Designing a minibinder for a DUF1330 domain-containing protein

How does a helical binder fit a surface that mixes nonpolar side chains, exposed backbone and charges of both signs? That is the problem posed by this site, which spans helices and strands of a DUF1330 domain-containing protein from Pseudomonadota.

Target: MKKGYIIASVNVSDPEAYSTYAQASAIALKANQGIALAKGGQQQILEGMAGARSVILEFPSYALAVAYYQSIEYQTAKGHRLNAAVANIIAVEGS

Starting binder, 88 residues: NKKLSSKELKAYRKRVKKLIDEISKMLKEIFAKDDDKNIDLKKELKEDLKELKKNFKNVKGSRDEQQWNSLENNAKVAHHETKKFLKQ

This is the structural model for those sequences.
Amino acid sequence: MKKGYIIASVNVSDPEAYSTYAQASAIALKANQGIALAKGGQQQILEGMAGARSVILEFPSYALAVAYYQSIEYQTAKGHRLNAAVANIIAVEGS
Amino acid sequence: NKKLSSKELKAYRKRVKKLIDEISKMLKEIFAKDDDKNIDLKKELKEDLKELKKNFKNVKGSRDEQQWNSLENNAKVAHHETKKFLKQ
């Protein structure tokens, strides 16, 4: 079965509020069988524009990646980052 | 992309090192409590610290502001996560 991914590029302006979001969203991640492949690791912008923090999450399917984002647990956690970060987030199906 | 002066580089190194050292100290306190609360989160925080230390070593000589800003920002997030765990 093809995996599903959440790929996020984030600029954090309020690290304290963002940390609350990060901890709350981990519950939704586990509930949808997601794992973090990259979360705030070393990065270099090689071309174009991106945030200072990158996140890659892997799920057993594209549907579970989308369900993670749409879950009540994640949407509640999202409230903590609305004034703490600017995020570009996509769901993408793997090969 | 801005190239850091020597003064700016030293300032970044000092701030990031302080954050990493504080996270390390707090994690020692967290693991010393010997409770099983949120064991998965404890392990995640420990792995985050290992990654921060590795990244600090990798970028220590870099004059690239984006690399330092990314490292400092991620260290601040981890610092707050660790502090919240310790206060619970």
């Amino acid at each position: 079965m093809k995996k599903g991914y959440i790929i996020a590029s984030v600029n954090v302006s309020d690290p304290e509020a963002y940390s609350t979001y990060a901890q709350a969203s981990a519950i939704a991640l586990k509930a949808n069988q997601g794992i973090a492949l990259a979360k705030g690791g070393q990065q270099q912008i090689l071309e174009g524009m991106a945030g200072a923090r990158s996140v890659i999450l892997e799920f057993p399917s594209y549907a579970l990646a989308v369900a993670y984002y749409q879950s009540i647990e994640y949407q509640t956690a999202k409230g903590h980052r609305l004034n703490a970060a600017v995020a570009n987030i996509i769901a993408v199906e793997g090969s | 992309n801005k190239k850091l002066s020597s003064k700016e580089l030293k300032a970044y190194r000092k701030r990031v090192k302080k954050l990493i050292d504080e996270i390390s100290k707090m994690l020692k306190e967290i693991f010393a409590k010997d409770d099983d609360k949120n064991i998965d989160l404890k392990k995640e925080l420990k792995e985050d610290l290992k990654e921060l230390k590795k990244n600090f070593k990798n970028v220590k000589g870099s004059r690239d502001e984006q690399q330092w800003n990314s490292l400092e920002n991620n260290a601040k997030v981890a610092h707050h996560e660790t502090k919240k765990f310790l206060k619970q």

All structures and shifts in binding here are computed, and none has been checked by measurement. Each round changes binder residues in the working design, the best so far. The binder meets the target through its second helix (here, positions 40 to 59) and its third (66 to 85).

Does N73Q+V77I bind better or worse than the start? N73 hydrogen-bonds to the backbone of target V12, and V77 rests against target P15, Y18 and S19. Better, by prediction, and this becomes the working design. Q73 keeps the bond and adds packing against target N11 and V12, while I77 also reaches target V12 and R53. Both larger side chains probably fill space, though their contributions cannot be separated.

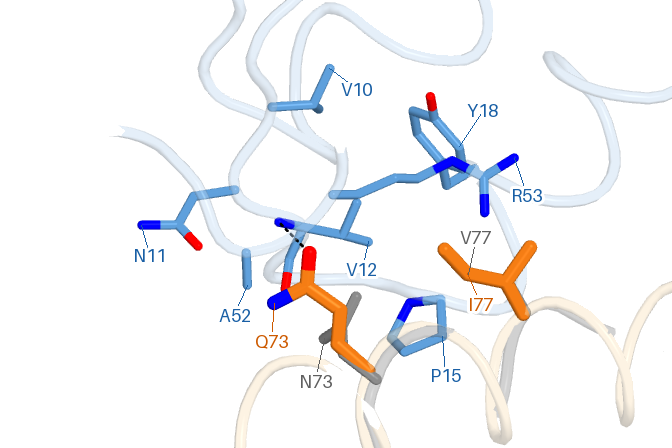
V77I+N73Q is shown near target V12, P15, Y18 and R53, with old side chains gray, new ones orange and target residues blue. Only one of the repeated predictions is pictured each time, with dashes for its possible hydrogen bonds; a bond that most other predictions lack is treated as absent in the text.

Does N58E+I77E raise, lower or preserve binding? N58 hydrogen-bonds to target Q42, and I77 sits among target V12, P15, Y18, S19 and R53. It lowers predicted binding sharply. No reliable complex emerges, but burying a carboxylate in a largely nonpolar patch is a likely cost.

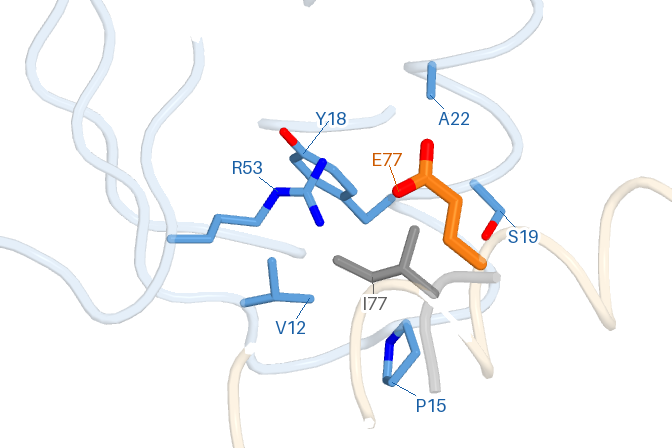
I77E is shown with target V12, P15, Y18 and R53.

Does S70M+I77F qualify as an improvement? S70 hydrogen-bonds to the backbone of target A52, and I77 fills the patch beside target Y18. It does not; predicted binding falls steeply, and the binder's placement is uncertain. Methionine lacks serine's hydroxyl, and phenylalanine, though nonpolar, may be too bulky.

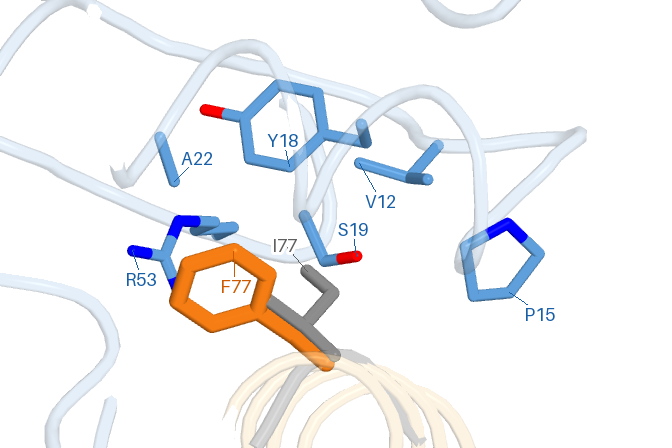
I77F is overlaid on the earlier design's pose near target V12, Y18 and R53.

What happens to binding with E44Q+D48H+E81R? E44 forms a salt bridge with target K39, D48 has no consistent partner, and E81 lies against target S19 and Q23. It likely goes far down, with no trustworthy pose to inspect. Removing three acids and adding arginine may suit the surroundings of target K39 poorly.

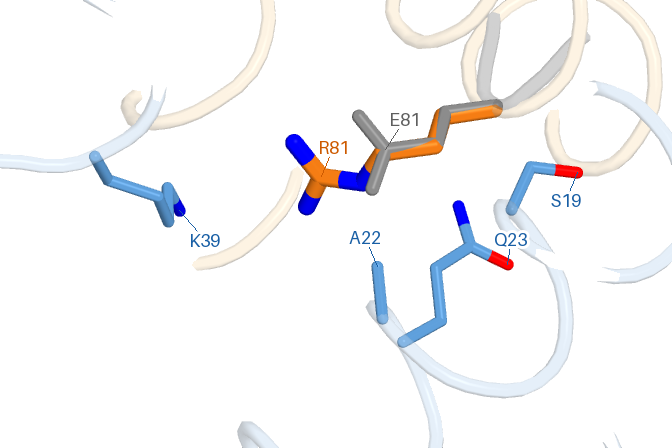
E81R is overlaid on the earlier design's pose near target S19, Q23 and K39.

Does N69Y+I77D weaken or strengthen binding? N69 only grazes target A52, while I77 nestles against target V12, P15 and Y18. It greatly weakens predicted binding. The new contacts cannot be assigned, but aspartate, like glutamate, probably puts charge where nonpolar packing is needed.

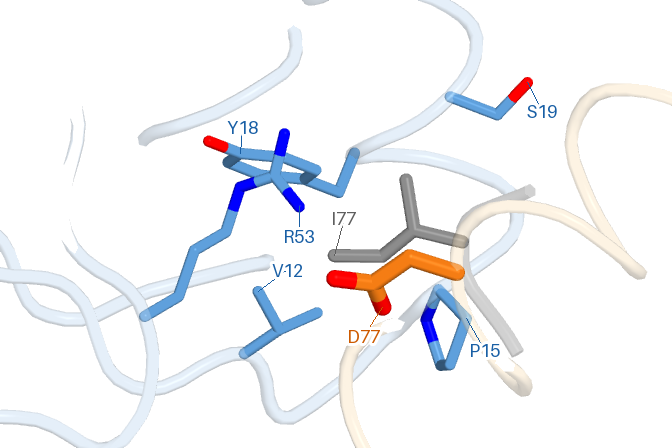
I77D is shown with target V12, P15, Y18 and R53.

Does N55R+K84Q bind better or worse? N55 leans on target Q42, while K84 hydrogen-bonds to the target's S19 and E16 backbone and touches its T20. Worse; predicted binding drops. R55 bonds to the backbone of target G40 and G41, and Q84 to target S19 and T20, but binder N74 loses its bond to target G40. That loss, or removing a positive charge near target E16, may outweigh the new bonds.

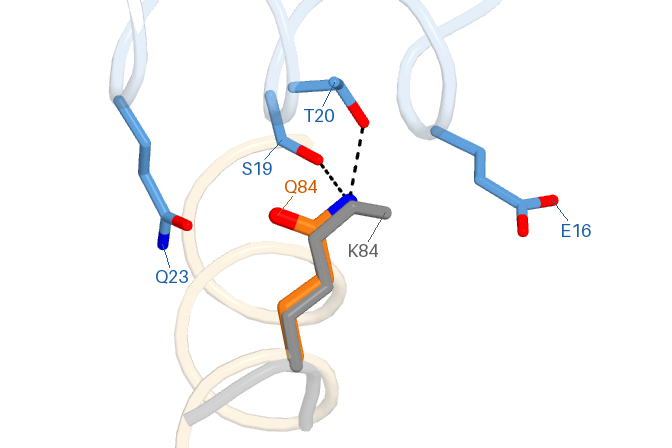
K84Q is shown with target E16, S19 and T20.

Does Q73S+H80V raise, lower or preserve binding? Q73 contacts target N11 and V12, and H80 covers target P15 and E16. It roughly preserves predicted binding, so the working design stays. S73 hardly reaches the target, V80 keeps histidine's partners, and binder K84 gains a salt bridge to target E16, which may offset the lost backbone bond at 73.

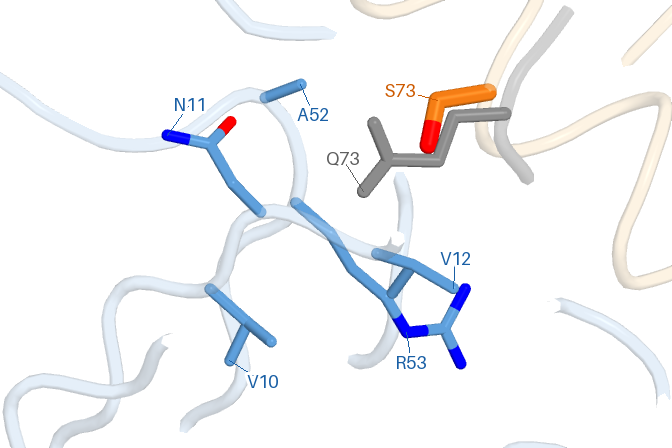
Q73S is shown with target N11, V12 and A52.

Does D48L+N58E+K84E qualify as an improvement? D48 has no settled contact, N58 bonds to target Q42, and K84 meets target E16, S19 and T20. It does not; predicted binding plunges. L48 remains unengaged and E58 still bonds to target Q42, but E84 loses steady contact. Reversing the charge near target E16 is a plausible contributor.

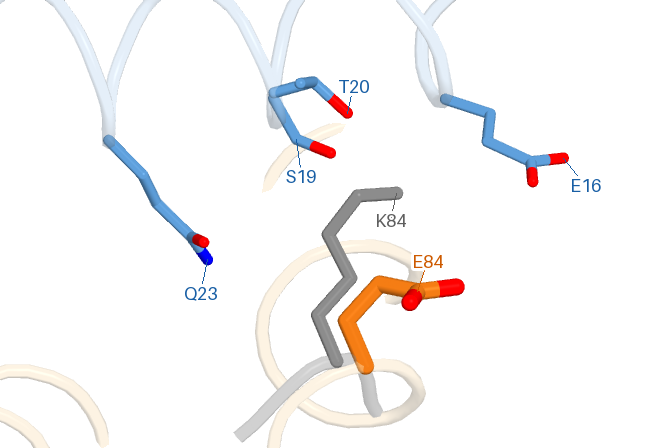
K84E is shown with target E16, S19 and T20.

What happens with Q73S+K84E? Q73 bonds to the backbone of target V12, and K84 to that of target E16. Binding is predicted to go down. S73 merely brushes target V12, and E84 sits near the like charge of target E16. Since Q73S is tolerated alongside H80V, suspicion falls on the repulsion.

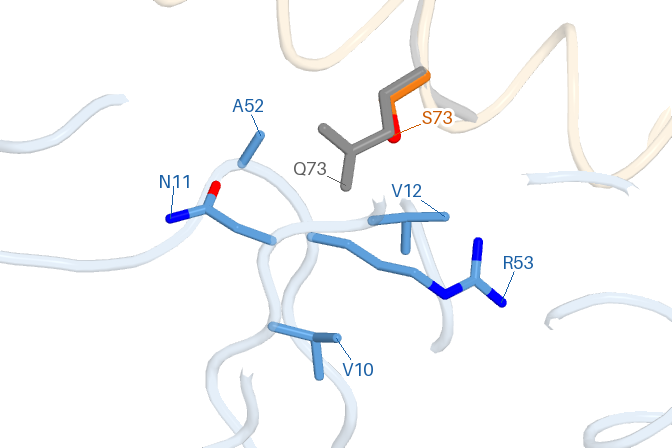
Q73S is shown beside target V10, N11 and V12.

Does E44R+N55Q weaken or strengthen binding? E44 pairs with target K39, and N55 rests on target Q42. It weakens predicted binding severely. Q55 keeps its contact and adds a bond to the backbone of target G40, but R44 puts a positive charge beside target K39. Turning attraction into repulsion probably dominates.

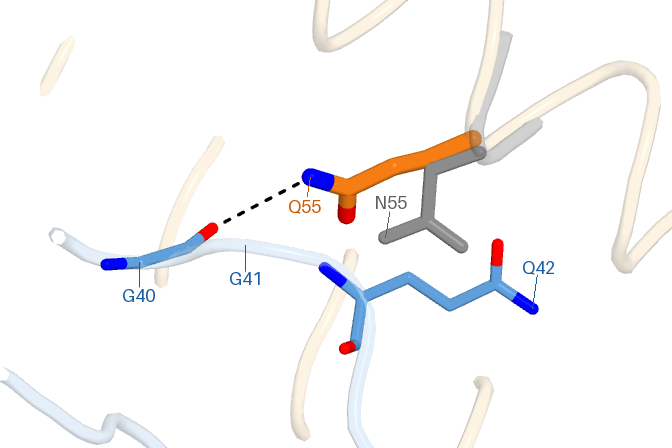
N55Q is shown with target G40, G41 and Q42.

Does I77S+E81P+K84L bind better or worse? The three old residues line the target helix from P15 to Q23. Far worse, by prediction, with no dependable bound structure. Serine probably underfills the nonpolar patch, proline can disrupt the binder's helix, and leucine cannot make lysine's side-chain hydrogen bonds.

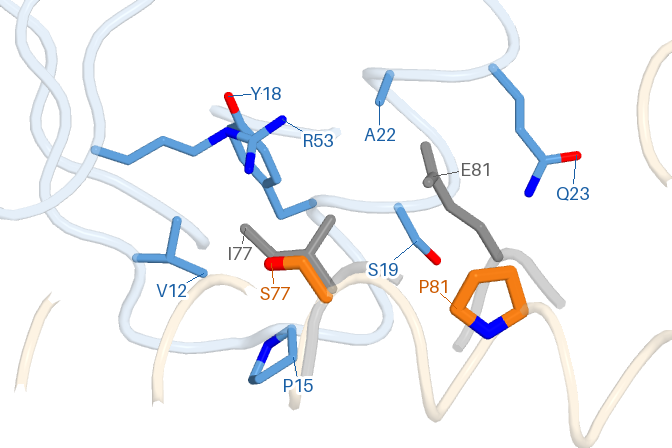
I77S+E81P is shown with target P15, Y18, S19 and Q23.

Does E44D+H80Y+F85I raise, lower or preserve binding? E44 bridges to target K39, H80 lies over target P15 and E16, and F85 has no regular partner. It raises predicted binding, and all three changes enter the working design. The shorter D44 scarcely reaches target K39, but binder D48 takes over the salt bridge. Y80 covers target P15 and E16, while I85 grazes target Q23 and binder L41 settles against it. Tyrosine's larger ring may suit the proline surface, though no change is tested alone.

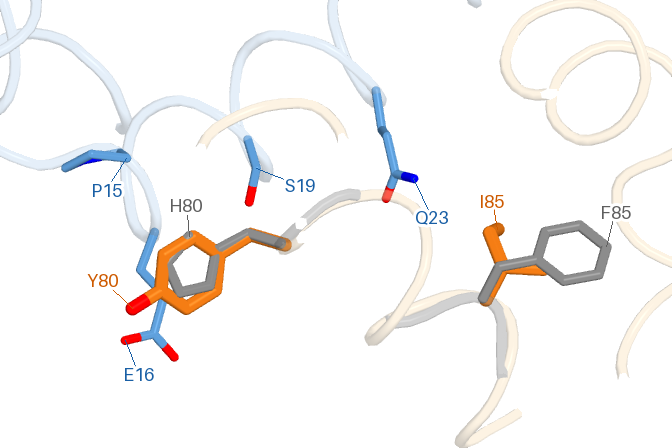
H80Y+F85I is shown with target P15, E16 and Q23.

Does V59Q+S70I qualify as an improvement? V59 skims target Q42, and S70 bonds to the backbone of target A52. It does not; predicted binding goes down. Q59 finds no stable partner, I70 touches target Q43 and A52 without that bond, and binder N55 and N58 lose interactions with target Q42. The added packing apparently fails to repay these losses.

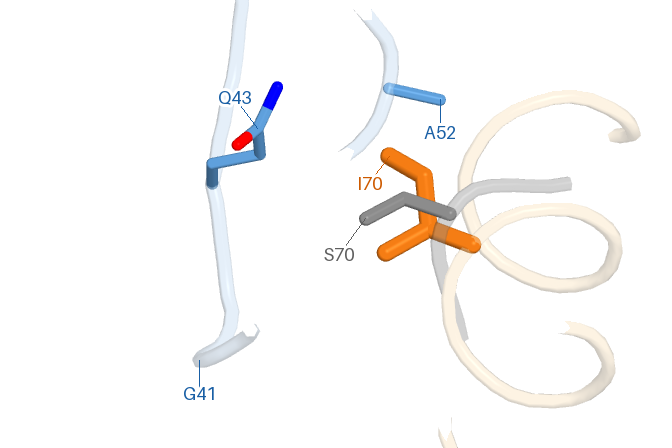
S70I is shown with target G41, Q43 and A52.

What happens with E51V+N55R+N74D? E51 brushes target G41 and Q42, N55 rests on target Q42, and N74 bonds to the target's R53 and G40 backbone. Predicted binding stays about level, and the changes are not kept. V51 is unengaged, R55 contacts target G41 and Q42, and D74 bonds to the backbone of target G41 and forms a salt bridge with target R53. Losing binder D48's bridge and binder N58's hydrogen bond may cancel those gains.

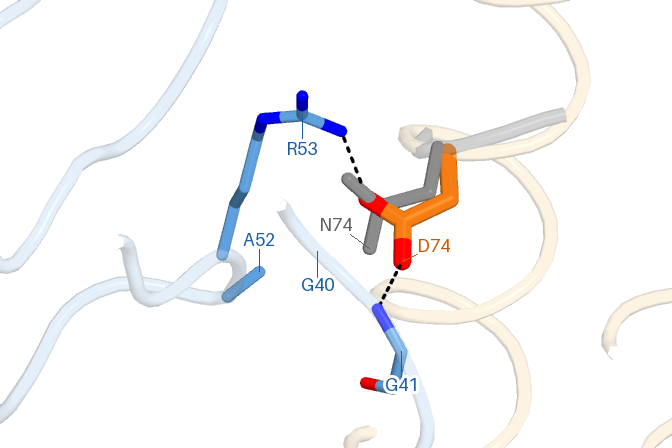
N74D is shown with target G40, G41 and R53.

Does N55K+Q73S weaken or strengthen binding? N55 touches target Q42, and Q73 bonds to the backbone of target V12. It weakens predicted binding greatly. K55 adds contacts with target G40 and G41, S73 nearly loses target V12, and binder N74 stops packing against target R53. The contacts do not fully explain so large a drop, given that Q73S is tolerated earlier.

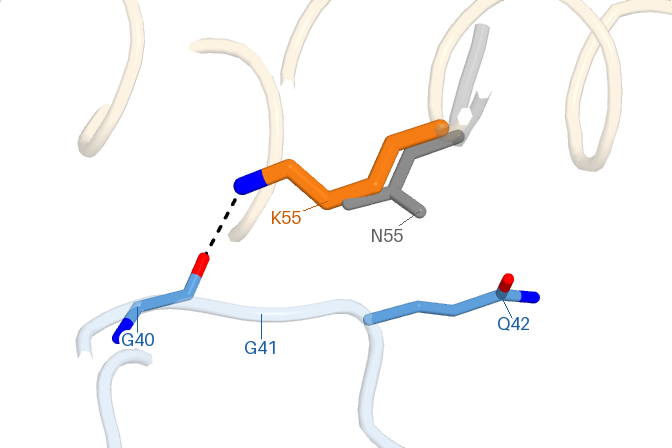
N55K is shown with target G40, G41 and Q42.

Does D48W+S70T bind better or worse? D48 pairs with target K39, and S70 bonds to the backbone of target A52. Much worse, by prediction. T70 retains the bond, but W48 only skims target K39 and R53, and binder I77 loses target V12. With the shorter D44 barely reaching target K39, losing the salt bridge is the likeliest cause.

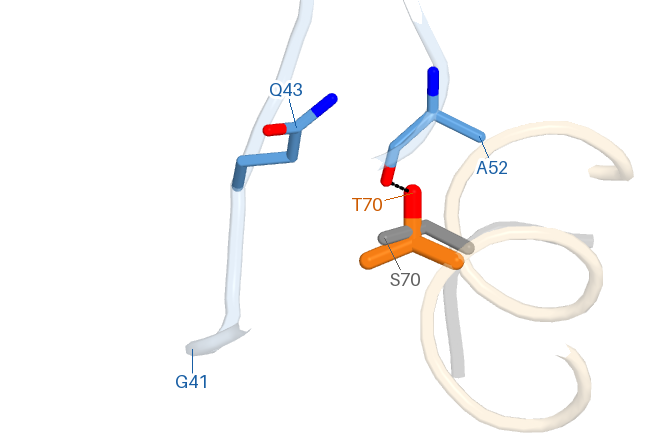
S70T is shown with target G41, Q43 and A52.

The best design overall carries E44D+N73Q+V77I+H80Y+F85I. It is predicted to bind far better than the start, with a confidently modelled interface.

Final binder: NKKLSSKELKAYRKRVKKLIDEISKMLKEIFAKDDDKNIDLKKDLKEDLKELKKNFKNVKGSRDEQQWNSLEQNAKIAHYETKKILKQ

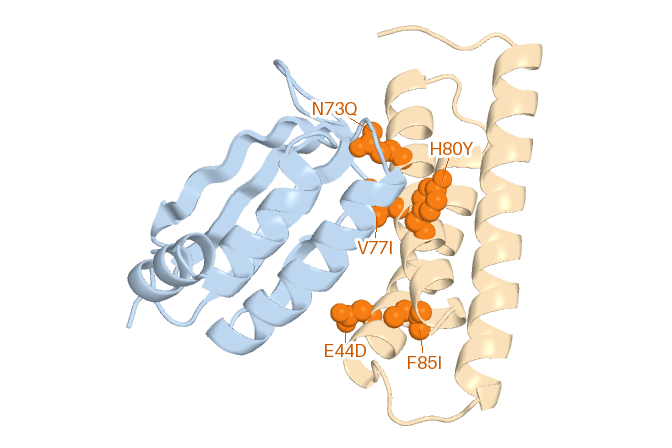
The final complex shows the target in pale blue and the binder in pale orange, with side chains that differ from the start as orange spheres.

What does this target want from a binder? On the third helix, the predictions favor isoleucine at 77 against target V12, P15 and Y18, glutamine at 73 to reach the backbone of target V12, and tyrosine at 80 over target P15. They favor small hydrogen-bonding residues at 70 and 74, facing target A52 and R53, and keeping E81 and K84 along the target's helix. On the second helix, they favor an acid within reach of target K39, from 44 or 48, and asparagines at 55 and 58 beside target Q42. Binder D40 pairs with target K30 but is never varied.

The predictions disfavor variants with charged, small polar or aromatic residues at 77, more bulk at 70, proline at 81, or like charges facing target K39 or E16. Because every round combines changes, each of these preferences remains an inference.